Mutations in a minibinder directed at Kurthia HPr

A binder for this site on the phosphocarrier protein HPr from Kurthia must cover exposed hydrophobic side chains while accommodating the charged groups and backbone atoms around them. Burying nonpolar surface is generally favorable, but burying a polar group without a partner carries a cost. All structures and outcomes here are computed, and none reflects a measured affinity.

Target sequence: MVSKAYTITAKEGLHARPCSLIVTEAMKYTADLSLAYNESEKNLKSIMAIMALGVPHNATIEIRANGADEEAALEAINAIIYAEKLAQ

Starting binder, 94 residues: DEEEEEEEETGEEAAARRRFVDWFMRSFSDPTLELLVRHVEEAARDPETRRHARRLLRLIRRARRVRDRRRKRRIARRIFRVALAIVRIQERQQ

Computed backbone of the complex, before any changes:
């Protein structure tokens, strides 16, 4: 298992567009992928689950990857987080 | 707002619902709404989530037609609850 924590600095939080990009990318990997926030851990491959979290501005989240392609998966999600300027 | 007590939600769920509703009210041509609809359509193929998914699709179509903002927000709150019910079923399947 690999993981990385982020502070969401985007003013709108983890809003709809970056959610969709992250979920779409996550679906390309076989690893178990999750987003942890405030004692909740949700499937990163479920747009409904991630949107239901409603991750706000200044939230701390953790992306967790566990599986054969876990490192590649985490790298891909990490790249989206920075490309969409969700965290600094 | 007059129905908050009936929802029996946790504080976290209420906050998530409010953020979802705010987004939904702005989402007229947002690609994320298309992704959501596609995932709901996939849930309609699963017998365990089919009823909830079909209900959710109908609610989305209704909300897009309704012009009254207060009524639209009430429908959006129901959309969130049905979506959460689908998520809970899917989590039990894992």
């Amino acid at each position: 298992m690999v993981s990385k924590a982020y502070t969401i600095t985007a003013k709108e939080g983890l809003h709809a567009r970056p959610c969709s990009l992250i979920v779409t990318e996550a679906m390309k990997y076989t690893a178990d992928l999750s987003l942890a926030y405030n004692e909740s851990e949700k499937n990163l491959k479920s747009i409904m689950a991630i949107m239901a979290l409603g991750v706000p501005h200044n939230a701390t989240i953790e992306i967790r990857a566990n599986g054969a392609d876990e490192e590649a998966a985490l790298e891909a999600i990490n790249a989206i987080i920075y490309a969409e300027k969700l965290a600094q | 707002d007059e129905e908050e007590e009936e929802e029996e939600e946790t504080g976290e769920e209420a906050a998530a619902r409010r953020r979802f509703v705010d987004w939904f009210m702005r989402s007229f041509s947002d690609p994320t709404l298309e992704l959501l609809v596609r995932h709901v359509e996939e849930a309609a193929r699963d017998p365990e989530t089919r009823r909830h998914a079909r209900r959710l699709l109908r609610l989305i179509r209704r909300a897009r037609r309704v012009r009254d903002r207060r009524r639209k927000r009430r429908i959006a709150r129901r959309i969130f609850r049905v979506a959460l019910a689908i998520v809970r079923i899917q989590e039990r399947q894992q």

The binder meets HPr through helices 1, 2 and 4. Each trial is compared with the parent sequence, the best design up to that point. Mutations always refer to the binder.

Trial 1 introduces D30L in helix 2, and predicted binding is greatly reduced. D30 has no steady target contact, yet the variant cannot be placed reliably on HPr. The contacts do not explain this.

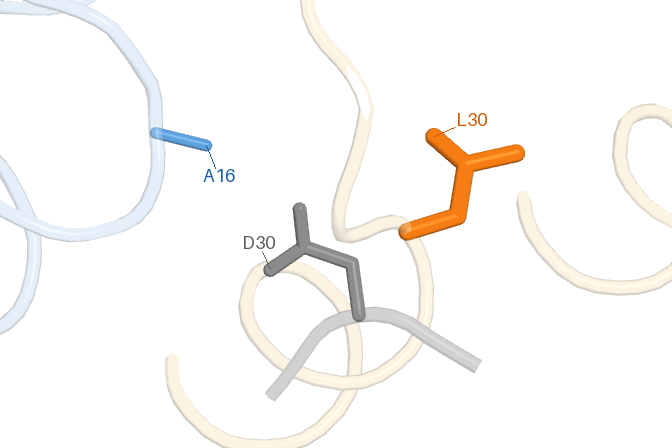
D30L near target A16, with the old side chain gray, the new one orange and target residues blue. These views use one predicted model apiece and draw its polar contacts as dashes; a bond that most other predictions lack is treated as absent in the text.

Trial 2 tests H39L in helix 2, which is expected to hurt severely. H39 rests against target I47, whereas the leucine variant has no dependable binding mode. This position may need a polar group.

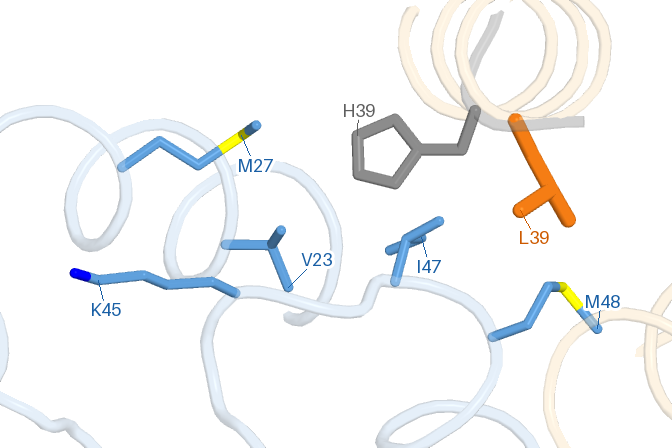
H39L with target V23, M27, K45, I47 and M48.

In trial 3, W23D in helix 1 improves predicted binding and enters the parent sequence. Tryptophan lies against target A16 and M51. Aspartate contacts target H15 and A16 and hydrogen-bonds to the backbone of the latter. That bond plausibly outweighs the lost hydrophobic contact, although binder R19 and L36 also lose some packing.

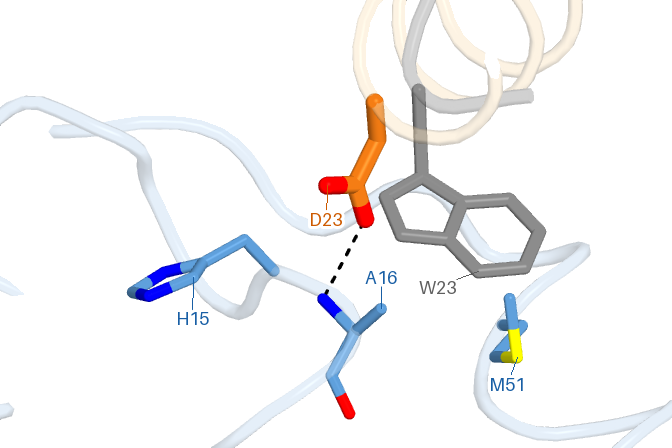
W23D with target H15, A16 and M51.

Trial 4, E91Q in helix 4, underperforms in silico. A salt bridge to target K42 becomes a neutral hydrogen bond, probably a weaker attraction for a side chain of the same shape.

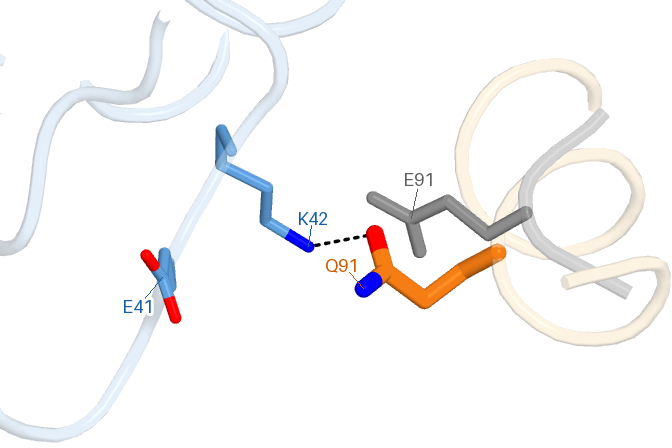
E91Q with target E41 and K42.

Trial 5 combines E12D, A16K and D23L in helix 1, leaving predicted binding about unchanged. The shorter D12 loses the hydrogen bond to target N38, K16 reaches target L53, and L23 trades its backbone bond for contact with target M51. Binder R26 also gains a salt bridge to target E12, so gains and losses may cancel.

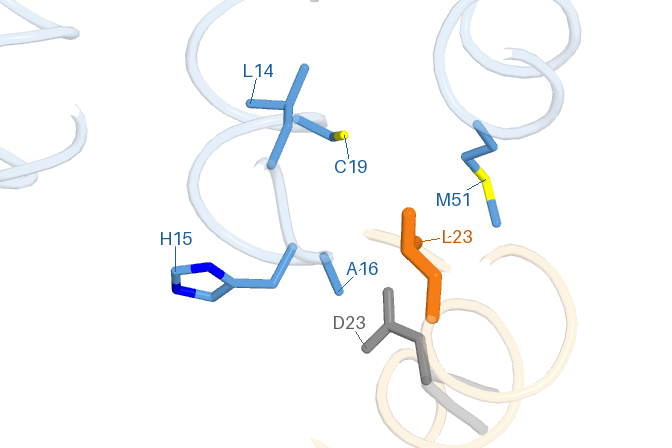
D23L with target H15, A16 and M51.

Trial 6 joins D23W with T32A and H39Q in helix 2, and makes little predicted difference. W23 recovers target M51 but lacks the backbone bond, and A32 loses the hydrogen bond to target S20. Q39 bonds to the backbone of target K45 and I47, where histidine bonds only to I47. The parent sequence stays.

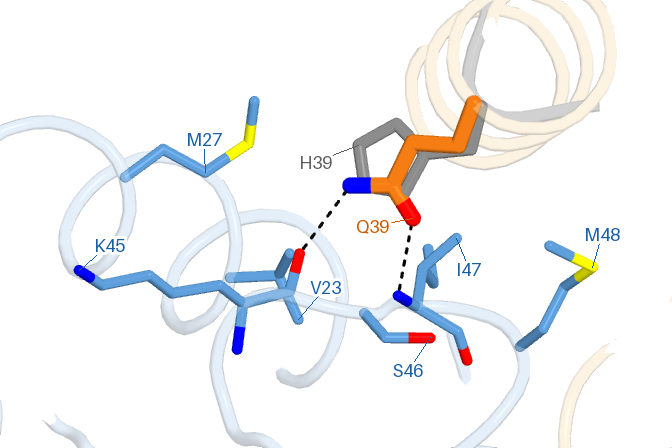
H39Q with target K45, S46 and I47.

Trial 7 brings together R19L, T32R and F80I, and predicted binding falls sharply. In helix 1, L19 loses arginine's hydrogen bond to the target G54 backbone and its contact with P56. R32 places a positive charge near target R17, and I80 in helix 4 no longer reaches target A52. Any of these could contribute.

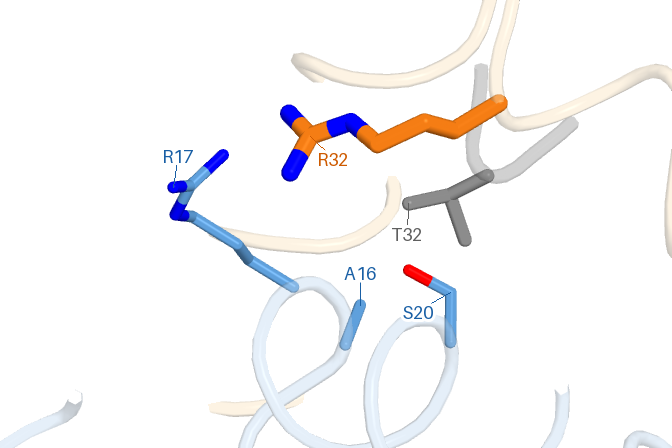
T32R with target A16, R17 and S20.

In trial 8, T32A with A83I outperforms the parent sequence in silico, and both are carried forward. A32 keeps contact with target A16 but releases S20. In helix 4, I83 meets target M48 as alanine does, perhaps covering it more fully. Binder L36 regains M48, while F20 loses target M51. Neither mutation is tested alone.

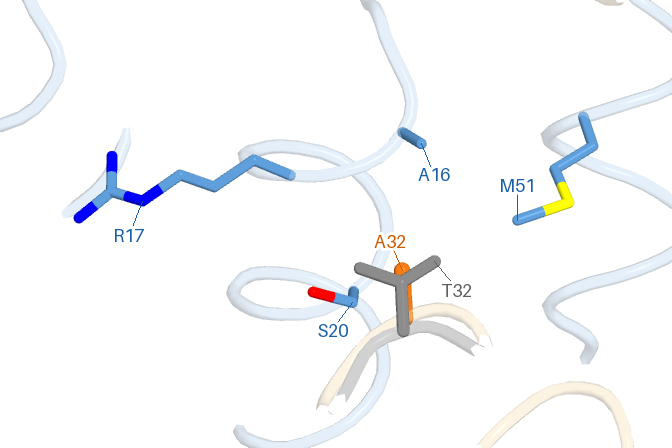
T32A with target A16, R17, S20 and M51.

Trial 9 pairs A16F with D23W and is expected to hurt badly. F16 presses against target L53 and G54, which alanine only grazes, and W23 again forfeits the backbone bond. Binder F28 loses target A16 and M51, and F80 loses A52, suggesting that the large rings together shift the interface.

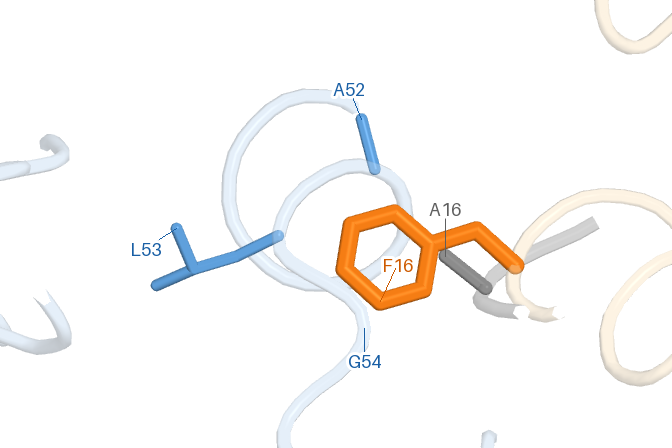
A16F with target A52, L53 and G54.

With P31E in trial 10, predicted binding is essentially unchanged. Both residues merely brush target S20 from helix 2, consistent with a peripheral position. The mutation is not retained here.

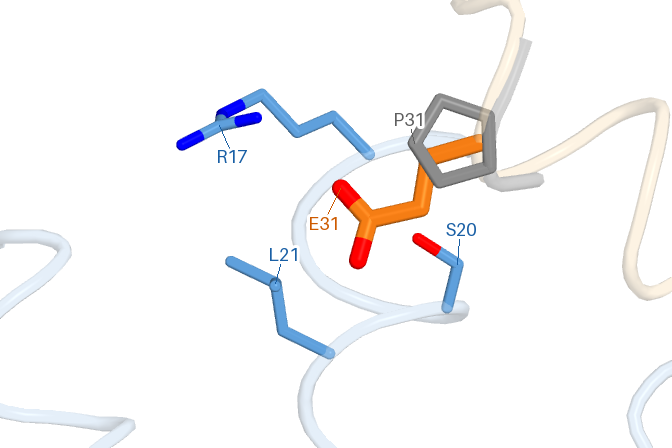
P31E with target R17, S20 and L21.

Trial 11, comprising E12D, R19Q and L36F, underperforms by a wide margin in silico. D12 loses target N38, while Q19 gives up P56 and moves its backbone hydrogen bond from target G54 to V55. In helix 2, F36 touches target I47 as well as M48. Since E12D is tolerated in trial 5, suspicion falls more on the other two.

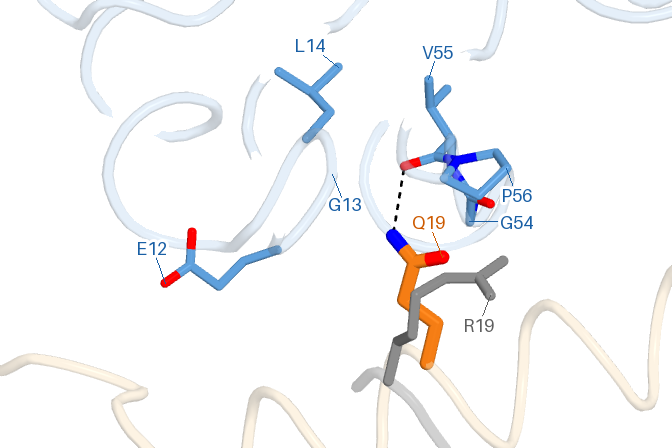
R19Q with target G54, V55 and P56.

In trial 12, H39F and I86V greatly reduce predicted binding. F39 spreads over target M27, K45, S46 and I47 but cannot form histidine's backbone hydrogen bond. The smaller V86 in helix 4 still contacts target M48. The lost bond is a likely cause, in keeping with H39L, though it is not isolated.

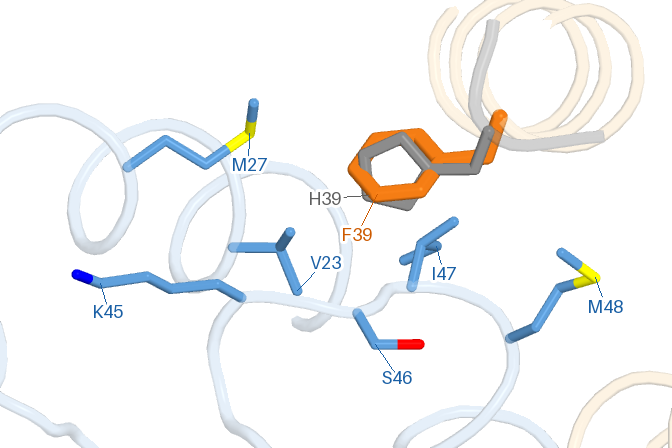
H39F with target M27, K45, S46 and I47.

Trial 13 introduces L36W, Q90Y and E91W, with a steep drop in predicted binding. In the parent sequence, L36 contacts target M48, Q90 in helix 4 skims it, and E91 pairs with K42. The variant yields no trustworthy complex, so crowding by the aromatic rings is only a conjecture.

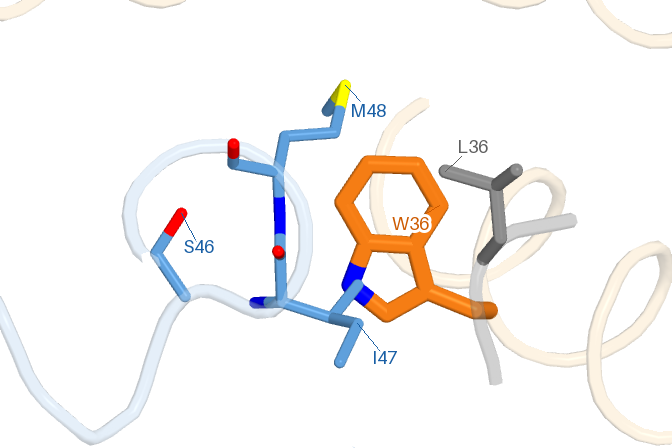
L36W, laid onto the earlier design's pose, with target S46, I47 and M48.

Trial 14 tests A16V, which is expected to hurt. Valine contacts target G54, where alanine makes only glancing contact with A52, L53 and G54. Size alone is an unlikely explanation, given the tolerated lysine in trial 5. A side chain branched close to the backbone may fit poorly or weaken helix 1.

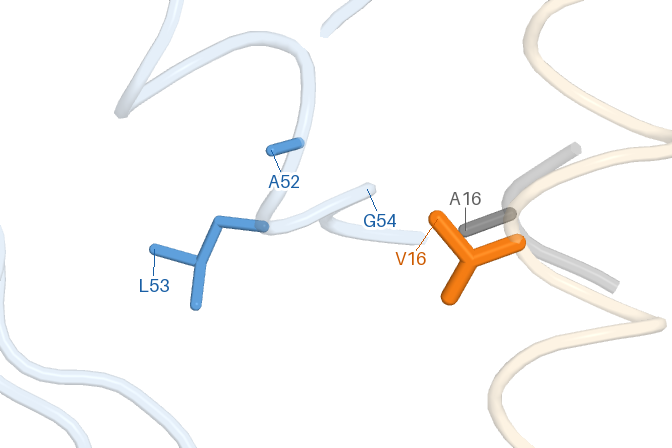
A16V with target A52, L53 and G54.

In trial 15, D1S, P31E and H39Q improve predicted binding, and all join the parent sequence. The terminal residue has no steady target contact before or after, and E31 still just brushes target S20. Q39 adds a hydrogen bond to the target K45 backbone while keeping that to I47, and binder F20 regains target M51. Glutamine is the most plausible contributor, but it is never tested alone.

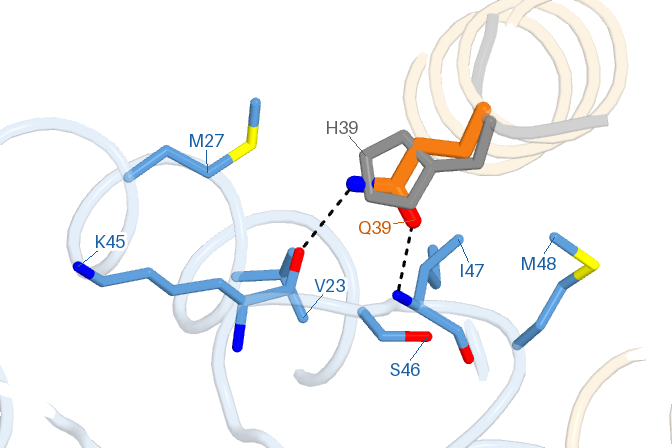
H39Q with target M27, K45, S46 and I47.

Trial 16, A32E with L35A in helix 2, underperforms in silico. E32 adds contact with target R17, but no salt bridge. A35 largely abandons leucine's contacts with target S20, V23 and I47, while binder F20 and L36 lose their hydrophobic partners. The lost packing probably dominates.

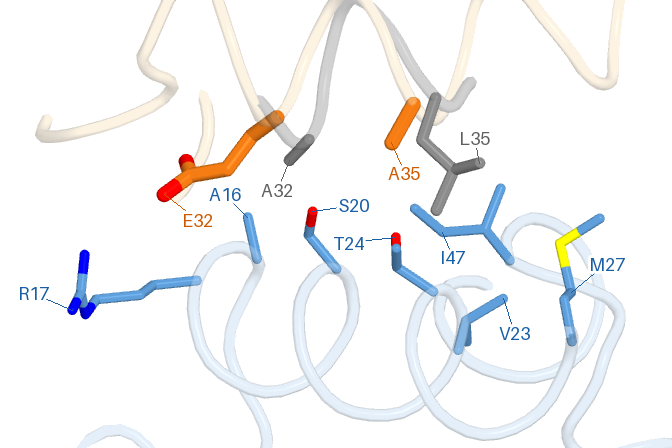
L35A and A32E with target A16, R17, S20, V23 and I47.

Trial 17 introduces E91Y, and predicted binding holds roughly level. Tyrosine loses the salt bridge but still lies along target K42 and hydrogen-bonds to the N43 backbone. These contacts may compensate in a way that glutamine's does not. The parent sequence keeps E91.

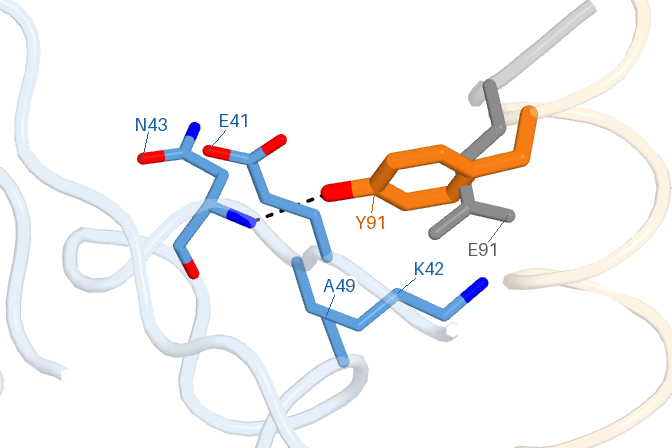
E91Y with target K42 and N43.

Trial 18 combines E12A, F80L and V87G, and predicted binding is reduced. A12 loses target N38, whereas L80 retains target A52. G87 gives up valine's contacts with target M48 and A49 and may also loosen helix 4. Their separate effects are unresolved.

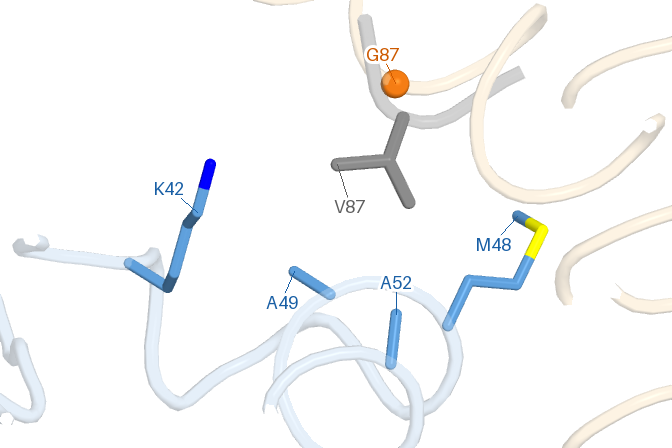
V87G with target M48, A49 and A52.

The best design is that of trial 15, carrying D1S, W23D, P31E, T32A, H39Q and A83I. Its predicted binding is far better than that of the starting binder, and its interface is modelled with confidence.

Final sequence: SEEEEEEEETGEEAAARRRFVDDFMRSFSDEALELLVRQVEEAARDPETRRHARRLLRLIRRARRVRDRRRKRRIARRIFRVILAIVRIQERQQ

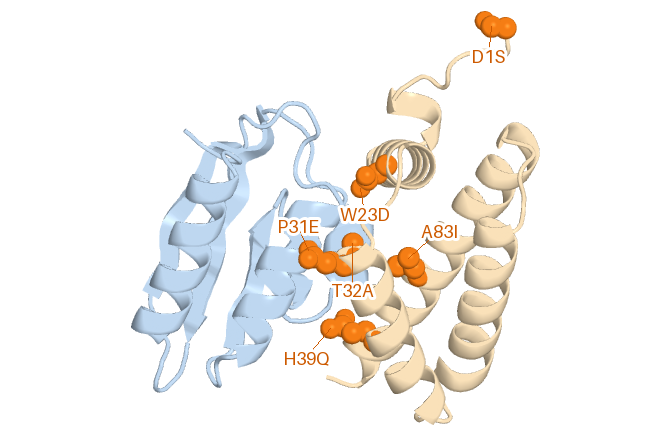
The final complex, with the target pale blue, the binder pale orange and side chains that differ from the start as orange spheres.

The predictions favor a hydrophobic core over target I47, M48, M51 and A52. Binder L36, V40, I83, I86 and V87 surround M48, L35 and L36 cover I47, F20 and F28 meet M51, and F80 meets A52. Around this core they favor polar side chains that bond to the target backbone: glutamine at binder position 39 for K45 and I47, aspartate at 23 for A16, and arginine at 19 for G54. Binder E12 adds a bond to target N38, though it appears dispensable in one combination. Position 91 suits glutamate or tyrosine against target K42, and alanine serves at 16 and 32.

The single mutations argue against leucine at binder positions 30 and 39, valine at 16 and glutamine at 91. With less certainty, the combined trials disfavor positive charge near target R17, aromatic bulk at 16, 36 or 39, and trimming L35 or V87.